User: The target is a DinB family protein from an Actinomycetes bacterium: MSASTRRGTSSRNTERRYHPGRAARLARSDRRSRGVPTPPARSARRRRSCRGAIGDGVFGASPAPSAGTGAGIPPDPTGWSVVQCLAHVTDAELVVSGRYRWILAHDRPPLMGYDQDRWVDELHRPPEPAEELLAVFEPLRAANIALWYRTPRERRDRLGIHAERGPESYELTFRLIAGHDRFHLAQAERALDAVRAP

The starting nanobody, numbered sequentially along its chain, is: QVQLVETGGGLVQAGGSLRLSCAASGNISDQGMLGWYRQAPGKQRELVAAIFSDGSILYADSVQGRFTISRDNAKNAVYLQMNSLTPEDTAVYFCNAINPRDSTVSDGGTYWGQGTQVTVSS

Co-folded model of the target and the binder:
């Protein structure tokens, strides 16, 4: 178990609203995890695989400016190009980086939403080269994974407050990202296939 | 868009069991998370159980070992088997899905059923 503690942490929010037993737990909450490095089920290989999925796939396979890649070409008038998908994944990683830290360091902080389509359209105009986006994404992902493994299990129940969904734990927020990654990687692959097919 | 409908609620004596079912109109195999929440009168909605797209499962501490979440992609359904029920389990239970596309936004990609009442008498 990690020796990390909340030493010296001072919260502006009152602890009275926290419901320590209400945070969701992973199904892996077997008791033997206390005597073993529980994060080993999240082995270094799994960490590398998750991190590498974005960088090893279509986002990292070719330089964005390569002739004929089509990475900057949307698949249809309403869809995202490969680079736009990467820009969104990078934005999402930035947003969740903040959410993780507010949840862990504050008492029941509000979780601010964002409009992903408007962010793509307004903040990535024109989209950055893929290398530039990856240079932002990869260190953030690495830091977020490191934060997960150094966070004591009992702190994973800490909550942030969604205006519409109510309390959400750090663990829930973190575990949603793998599906998000897979979705947008598949989206980017389809976008590239559509552009290359003509 | 996913529409979710819960069934299987009702009145049961303490120590008893119920199985909740959630029928979906959209393809649940594409969701980033499928889960059950509950809300007792005067309390905030709380997560009971969730299945994530990587197959991992999360239970609230209060139900660990008593409840089992499962899904059947062929039937497009999610289930919650609830055993060893106590009066503290009395609540409206909601089926929930989170679209992996929109899972990082606060307002989008989240779908809720209308809820089914579970009442556990002593």
């Amino acid at each position: 178990m990690s020796a990390s503690t909340r030493r010296g942490t001072s919260s502006r929010n009152t602890e009275r609203r926290y419901h320590p037993g209400r945070a969701a737990r992973l199904a892996r909450s077997d008791r033997r995890s206390r005597g073993v490095p529980t994060p080993p089920a999240r082995s270094a290989r799994r960490r590398r695989s998750c991190r590498g999925a974005i960088g090893d796939g279509v986002f990292g396979a070719s330089p964005a400016p390569s002739a004929g890649t089509g990475a900057g070409i949307p698949p249809d008038p309403t869809g995202w190009s490969v680079v736009q998908c990467l820009a969104h994944v990078t934005d999402a990683e930035l947003v969740v980086s903040g959410r993780y830290r507010w949840i862990l360091a504050h008492d029941r902080p509000p979780l601010m939403g964002y409009d992903q389509d408007r962010w793509v359209d307004e903040l990535h105009r024109p989209p950055e080269p893929a290398e530039e986006l990856l240079a932002v994404f990869e260190p953030l992902r690495a830091a977020n994974i490191a934060l997960w493994y150094r966070t004591p299990r009992e702190r994973r129940d800490r909550l942030g407050i969604h205006a519409e969904r109510g309390p959400e734990s750090y663990e829930l927020t973190f575990r949603l990202i793998a599906g998000h990654d897979r979705f947008h990687l598949a989206q980017a692959e389809r976008a590239l296939d559509a552009v290359r097919a003509p | 868009q996913v529409q979710l409908v819960e069934t299987g609620g009702g009145l049961v004596q303490a120590g008893g069991s119920l199985r909740l079912s959630c029928a979906a109109s959209g393809n649940i195999s594409d969701q980033g998370m499928l889960g059950w929440y509950r809300q007792a009168p005067g309390k905030q909605r709380e997560l009971v159980a969730a299945i994530f797209s990587d197959g991992s499962i999360l239970y609230a501490d209060s139900v660990q070992g008593r409840f089992t979440i499962s899904r059947d992609n062929a039937k497009n359904a999610v289930y919650l088997q609830m055993n060893s029920l106590t009066p503290e389990d009395t609540a409206v239970y909601f089926c929930n899905a989170i679209n992996p596309r929109d899972s990082t936004v606060s307002d989008g990609g989240t779908y809720w059923g209308q809820g089914t009442q579970v009442t556990v008498s002593s």

Model: All structures and binding outcomes here are computed, not measured.

User: The first candidate combines S56R, L58V and R101P. In CDR2, S56 grazes the target's R175 and L58 rests on E171. In CDR3, R101 forms a salt bridge with the target's D117, lies against F183 and hydrogen-bonds through its backbone to H184. True or false: these substitutions weaken binding.

Model: True, predicted binding is far weaker, and no reliable pose emerges. Proline removes a charge and constrains the backbone, which may matter, but the substitutions cannot be judged separately.

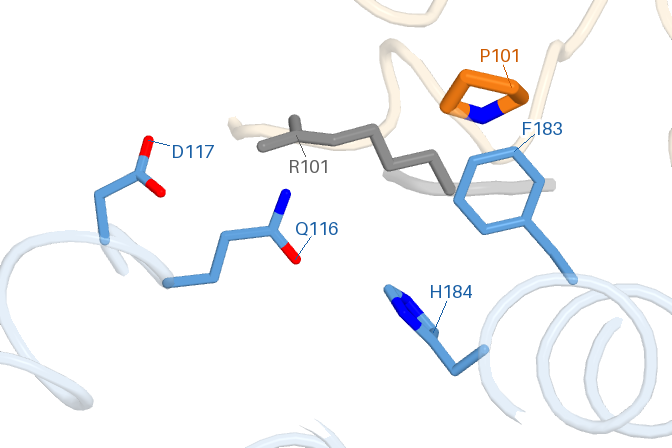
R101P near the target's Q116, D117, F183 and H184, with the variant laid onto the earlier pose (old side chain gray, new orange, target residues blue). These views use one predicted model apiece and draw its polar contacts as dashes; the text counts only contacts that most of the models share.

User: T104 in CDR3 nestles among the target's A92, V96, Y114 and H180, hydrogen-bonding to Y114 and, through its backbone, R99. Could T104F cost the binder some grip?

Model: No, the predicted grip stays about the same, and the template is unchanged. In a shifted pose, the ring meets the target's V96, T173, L176, I177 and H180, and the R99 bond survives. New hydrophobic packing probably offsets the lost contacts with A92 and Y114.

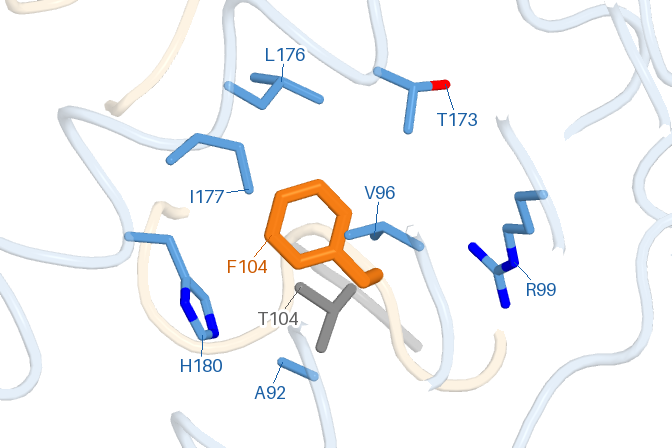
T104F among the target's A92, V96, R99, T173, L176, I177 and H180.

User: In CDR2, D54 brushes the target's R182 and I57 has no steady partner, while I98 in CDR3 leans on the target's L176. Suppose D54Q, I57V and I98F were present. Would binding be poorer?

Model: Yes, it is predicted to be much poorer, with no dependable pose. A ring at 98 might crowd the target's L176, or the charge at 54 might be missed, but neither effect is isolated.

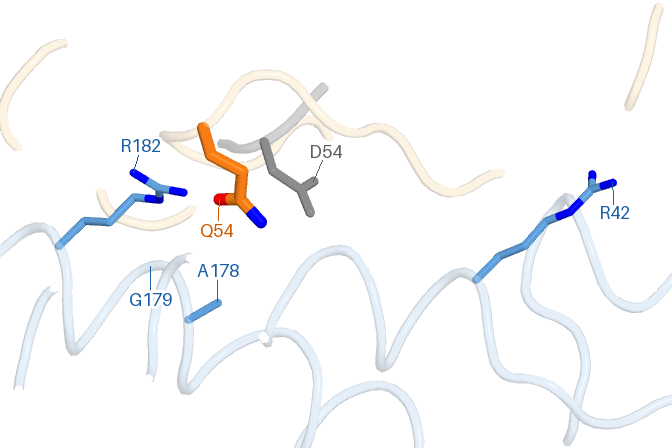
D54Q with the target's R42, A178, G179 and R182.

User: D102 in CDR3 hydrogen-bonds to the target's Q116. Claim: the D102R variant binds better than the template. Agree or disagree?

Model: Disagree; modelled binding is far worse. Arginine lies against the target's Q116 and gains a salt bridge with D117, but the pose moves and the binder's T104 loses the target's A92, Y114 and H180. The new charge pair apparently cannot repay that disruption.

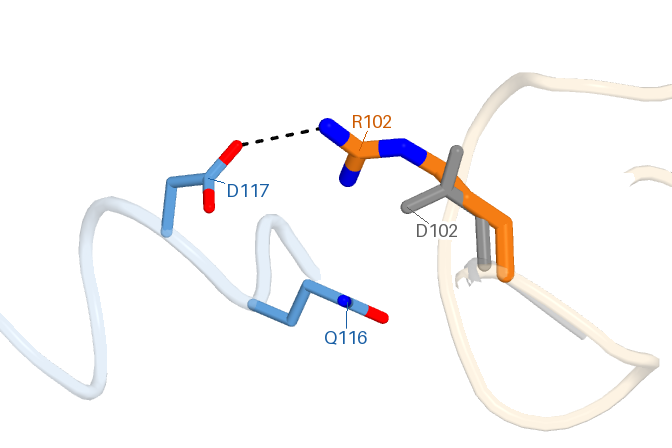
D102R beside the target's Q116 and D117.

User: V105 in CDR3 touches the target's Y114 and Q116, with a backbone hydrogen bond to R165. Hypothetically, would V105S make binding worse or better?

Model: Better, by prediction, so this candidate becomes the template. The pose adjusts, and serine keeps the target's Y114 and R165 as partners. A smaller, polar side chain may fit more comfortably here, though no added contact explains the gain.

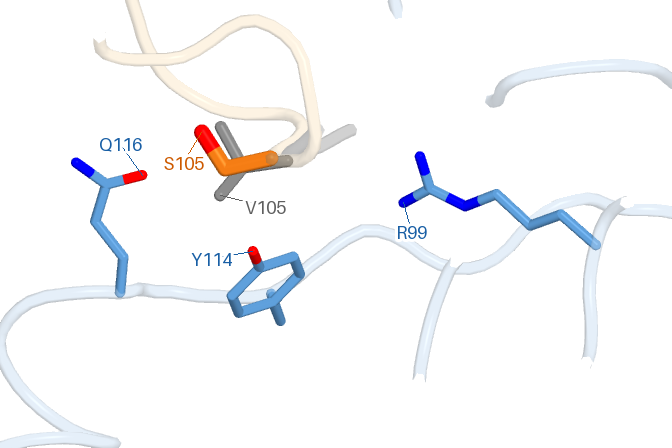
V105S with the target's R99, Y114 and Q116.

User: D107 in CDR3 has no consistent contact with the target. How would you describe the impact of D107E?

Model: Strongly negative, the prediction says. Glutamate finds no partner either, but the pose changes. The binder's I98 reaches the target's R165, while R101, D102 and T104 lose their respective links to the target's H184, Q116 and A92. Aspartate may help shape the loop.

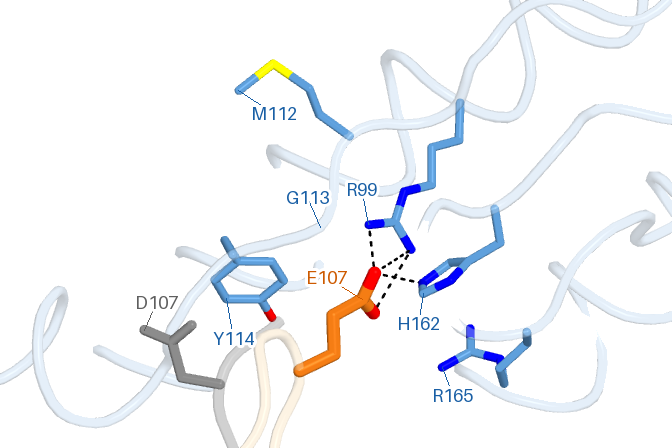
D107E near the target's Y114, H162 and R165, with the old binder laid onto the new pose.

User: S103 in CDR3 only skims the target's R165, L176 and H180. True or false: S103P makes a weaker binder.

Model: True, it is predicted to be weaker. Proline settles against the target's L176 and H180 and gains a backbone hydrogen bond to R165, but the binder shifts and its T104 loses H180. Stiffening the loop may compromise the neighbor's fit.

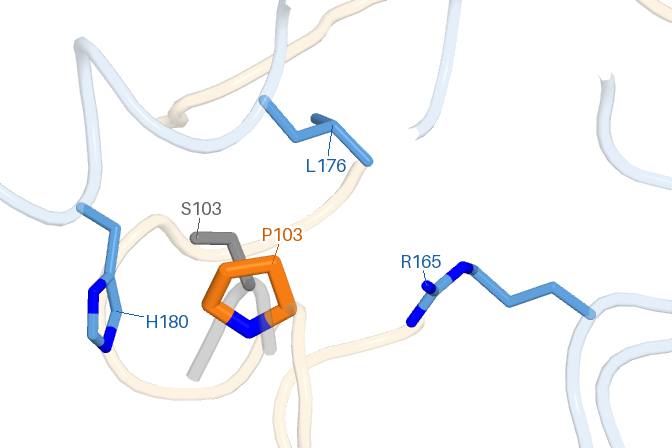
S103P with the target's R165, L176 and H180.

User: With S105 in the template, D102 still hydrogen-bonds to the target's Q116. Could D102R loosen the grip in this setting?

Model: Yes, the computed grip loosens sharply. Arginine now hardly reaches the target's Q116 and D117, and in the altered pose the binder's R101 loses its bond to the target's H184. The long, positive side chain seems a poor fit in both backgrounds.

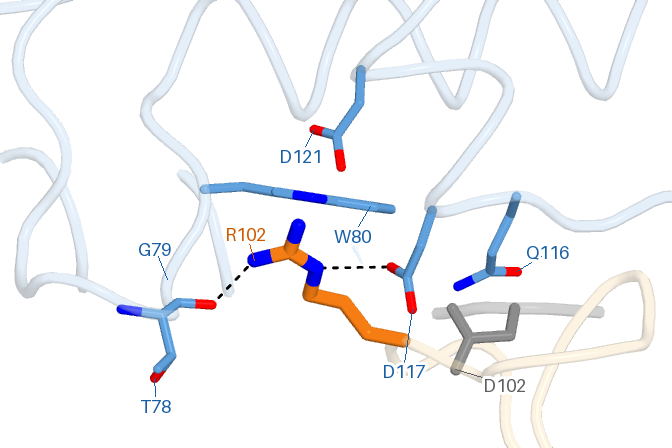
D102R near the target's W80, Q116, D117 and D121, with the old binder laid onto the new pose.

User: L58 rests on the target's E171, T104 occupies the pocket by V96 and H180, and S106 in CDR3 lightly touches the target's G113, Y114, H162, E164 and R165. Suppose L58F, T104Y and S106T were present. Would binding suffer?

Model: No, it is expected to be about as good, so the template stays. The pose shifts, with F58 still on the target's E171. Y104 fills the pocket and hydrogen-bonds to the backbone of the target's T173 and I177, while T106 pairs backbones with the target's Y114 and touches E164. The pocket again seems to accept a ring, though extra hydrogen bonds bring no net gain.

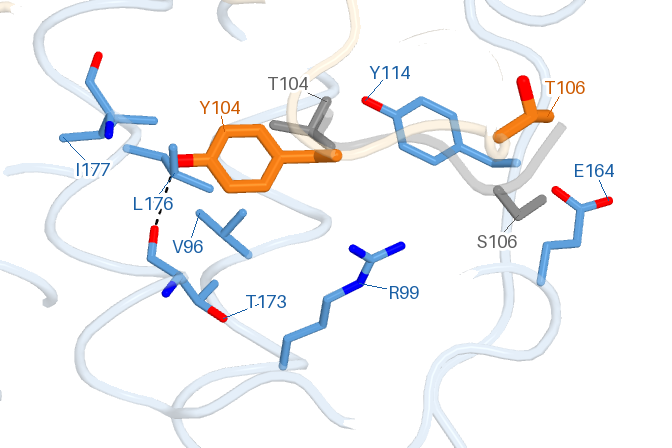
T104Y and S106T with the target's V96, R99, Y114, E164, T173, L176 and I177.

User: Take S103E, T104L and S105M together. S103 skims the target's R165, L176 and H180, T104 sits in its pocket, and S105 contacts the target's Y114 and R165. Claim: this candidate beats the template. Agree or disagree?

Model: Disagree; it is predicted to bind far worse. E103 contacts the target's R165 and L176, L104 stays in the pocket without H180, and M105 moves to the target's D115 and Q116. The binder's R101 loses its bond to the target's H184. The combined bulk may displace the loop, with no single substitution clearly responsible.

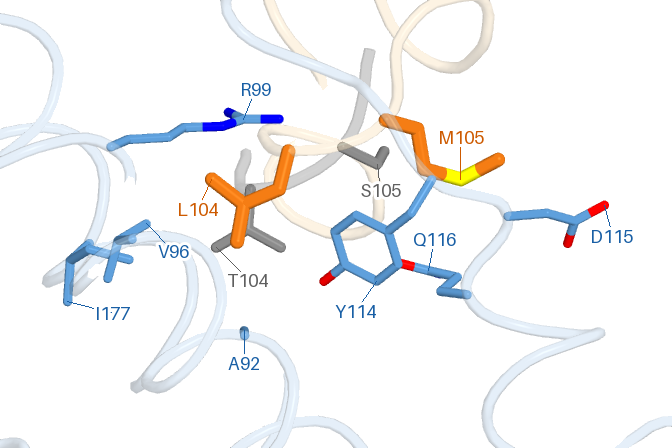
T104L and S105M with the target's A92, V96, R99, Y114, D115, Q116 and I177.

User: In CDR2, F52 lies across the target's L172, R175 and L176, S53 grazes G179 and R182, and L58 touches E171. Hypothetically, would F52E, S53E and L58Y make binding worse or better?

Model: Much worse in the prediction, which yields no trustworthy pose. Putting a charge against the target's leucines is a plausible cause, even with arginines nearby, but the other substitutions may contribute.

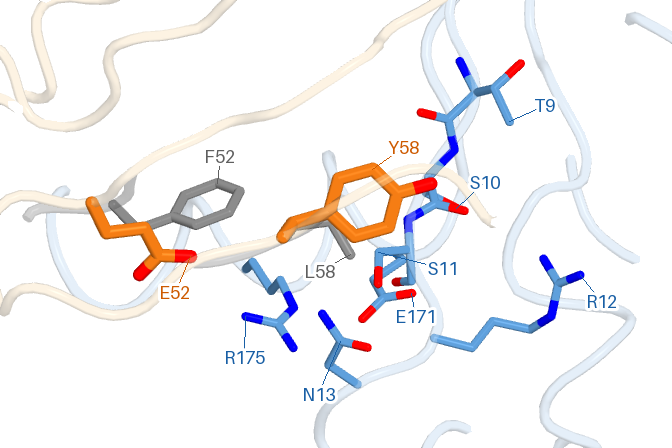
L58Y and F52E near the target's R12, E171 and R175, with the variant laid onto the earlier pose.

User: G55 in CDR2 has no steady partner, P100 in CDR3 rests on the target's G179 and F183, and T104 is in the pocket by the target's V96 and H180. How would you describe the impact of G55R, P100L and T104F together?

Model: Positive, according to the prediction, and all three enter the template. R55 makes no lasting contact, L100 keeps proline's partners, and F104 meets the target's V96, T173, L176, I177 and H180. As the pose shifts, the binder's S103 also settles on H180. Hydrophobic packing may improve, but T104F alone was neutral earlier, and no one substitution can take the credit.

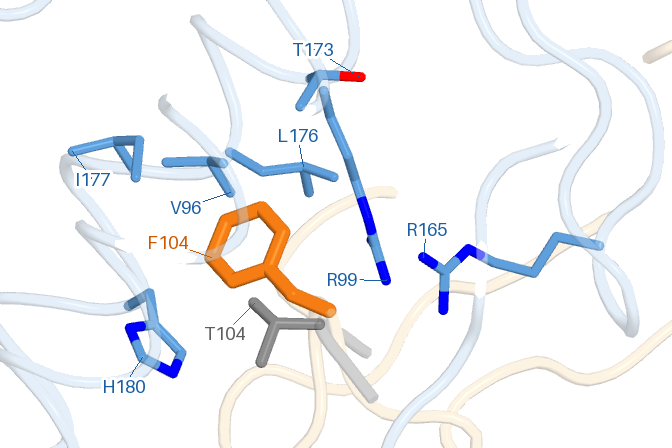
T104F with the target's V96, R99, R165, T173, L176, I177 and H180.

User: I57 in CDR2 now brushes the target's R175. True or false: I57T weakens binding.

Model: False; predicted binding barely changes, and the template keeps isoleucine. The pose moves, and threonine's backbone hydrogen-bonds to the target's R175. This side chain probably contributes little.

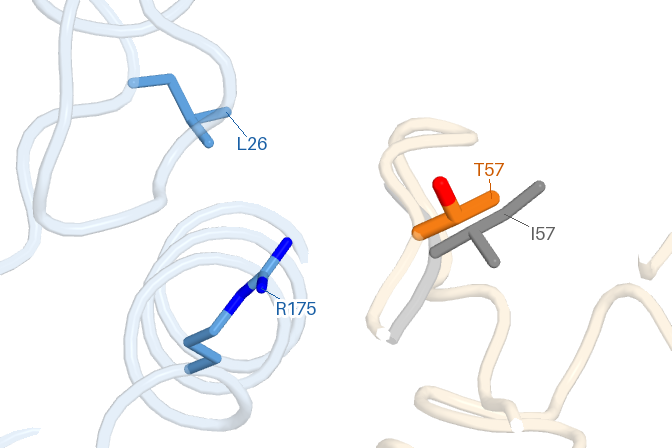
I57T with the target's L26 and R175.

User: S53 in the template hydrogen-bonds to the target's R182. Could S53P cost some grip?

Model: Yes, the modelled grip loosens greatly. Proline has no steady partner, and the shifted binder loses the contacts of I98 with the target's L176 and of S103 with its H180. The missing hydroxyl and a constrained CDR2 backbone are both plausible reasons.

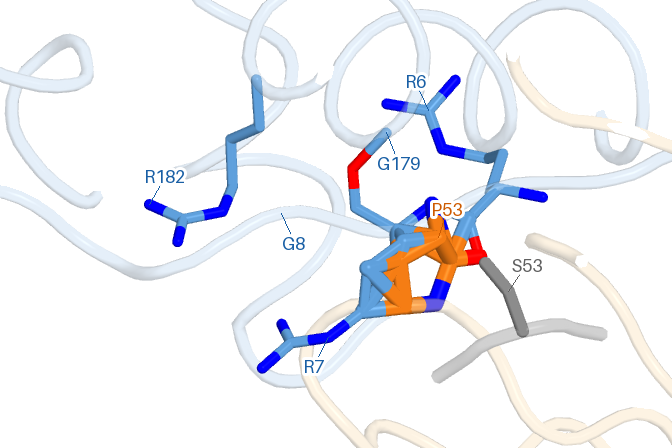
S53P near the target's R7, G179 and R182.

User: D102 retains its hydrogen bond to the target's Q116. Suppose D102L were present. Would this be a poorer binder?

Model: Yes, a far poorer one by prediction. Leucine touches the target's Q116, but its side chain cannot hydrogen-bond. The binder's S103 loses the target's H180, and S106 replaces S105 against the target's Y114. Since arginine also fares badly, the site appears to favor aspartate's short, polar side chain.

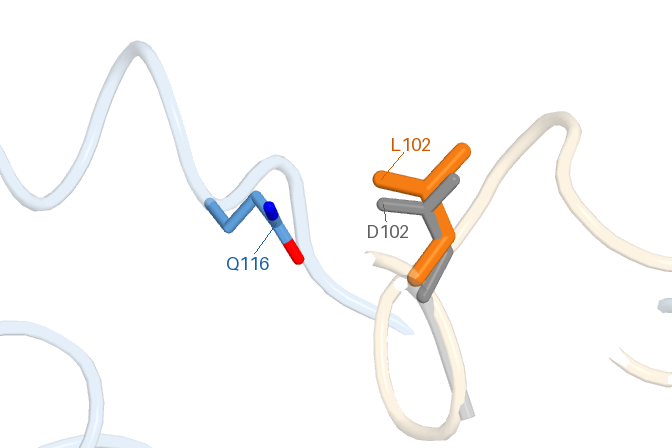
D102L beside the target's Q116.

User: Q31 in CDR1 and G109 in CDR3 lack steady contacts, while D102 bonds to the target's Q116. Claim: Q31E, D102R and G109S together improve on the template. Agree or disagree?

Model: Disagree; computed binding is much worse. E31 and S109 find no partners. R102 forms a salt bridge with the target's D117, but the pose shifts, separating the binder's R101 from the target's Q116 and S103 from its H180. D102R is the likeliest cause, given its results alone.

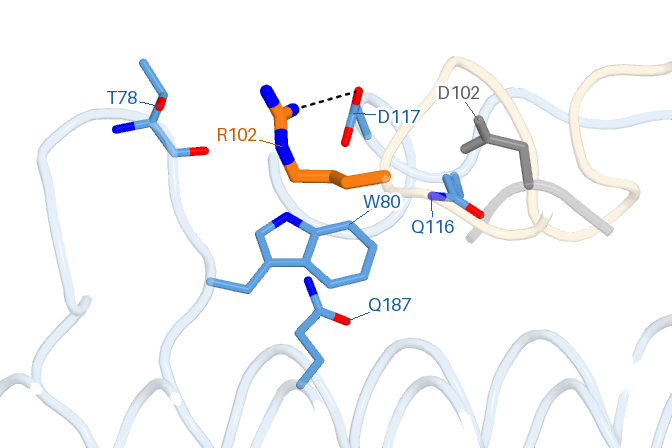
D102R near the target's W80, Q116, D117 and Q187, with the old binder laid onto the new pose.

User: S105 now lies against the target's Y114 and Q116, hydrogen-bonding to Q116 and, through its backbone, R165. Hypothetically, would S105L make binding worse or better?

Model: Far worse, as modelled. Leucine takes up the target's A92, V96, Y114 and R99, which the binder's T104 originally contacted. The binder's S53, R101 and D102 lose their respective bonds to the target's R182, H184 and Q116. A large hydrophobic side chain seems to pull the loop out of register, consistent with serine outperforming valine.

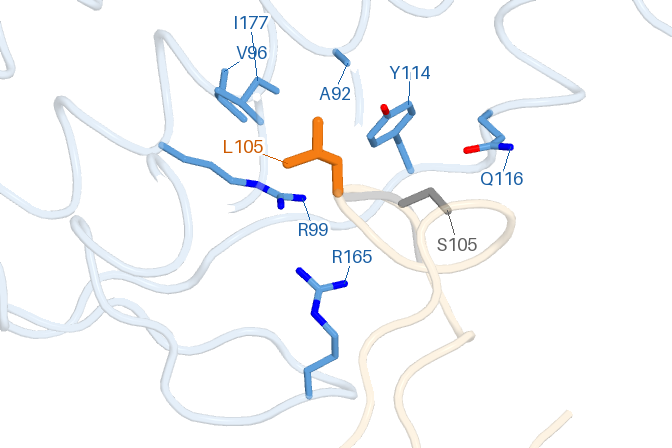
S105L with the target's A92, V96, R99, Y114, Q116, R165 and I177.

User: F52 covers the target's L172, R175 and L176, L58 touches E171, and D102 bonds to Q116. How would you describe the impact of F52V, L58V and D102N?

Model: Strongly negative in the prediction. V52 moves to the target's G179, V58 only grazes R175, and N102 scarcely reaches Q116. The binder's S53 also loses its bond to the target's R182. Reduced CDR2 packing and the lost charge at 102 could each contribute.

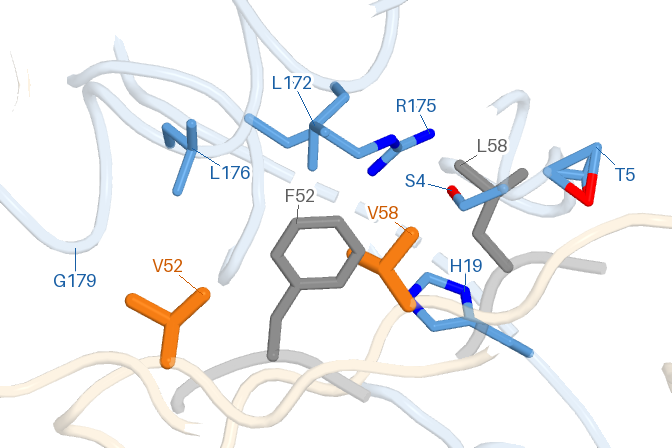
F52V and L58V near the target's L172, R175, L176 and G179.

User: Which design is best overall, and what does this target want from a binder?

Model: The best carries G55R, P100L, T104F and V105S. It has a confidently modelled interface and is predicted to bind far better than the start: QVQLVETGGGLVQAGGSLRLSCAASGNISDQGMLGWYRQAPGKQRELVAAIFSDRSILYADSVQGRFTISRDNAKNAVYLQMNSLTPEDTAVYFCNAINLRDSFSSDGGTYWGQGTQVTVSS

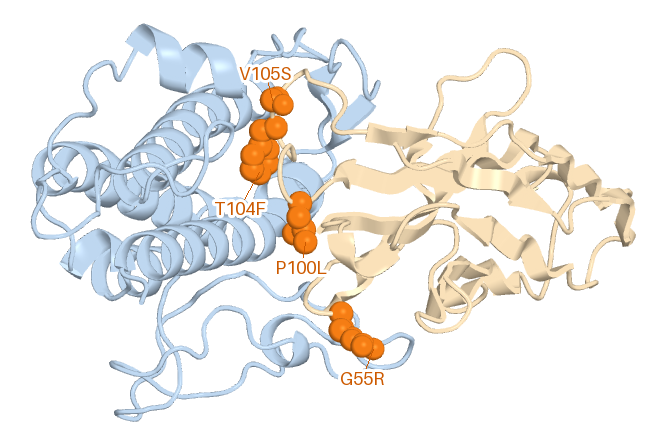
The whole final complex, with the target pale blue, the binder pale orange and side chains that differ from the start as orange spheres.

The predictions favor an interface carried by CDR3. Position 104 accepts threonine or an aromatic ring in the pocket by the target's V96 and H180. Position 105 favors small, polar serine beside the target's Y114 and Q116, and 102 favors aspartate bonded to Q116. The best design also places L100 and R101 against the target's F183, and I98 against its L176. In CDR2, the predictions favor serine at 53 for the target's R182. They also support a ring at 52 and a sizeable hydrophobic side chain at 58, although those positions change only in combinations.

They disfavor proline at 53 or 103, arginine or leucine at 102, leucine at 105 and glutamate at 107. Above all, they favor preserving how CDR3 sits, since a new salt bridge or packing contact often comes with weaker predicted binding when neighboring contacts are lost.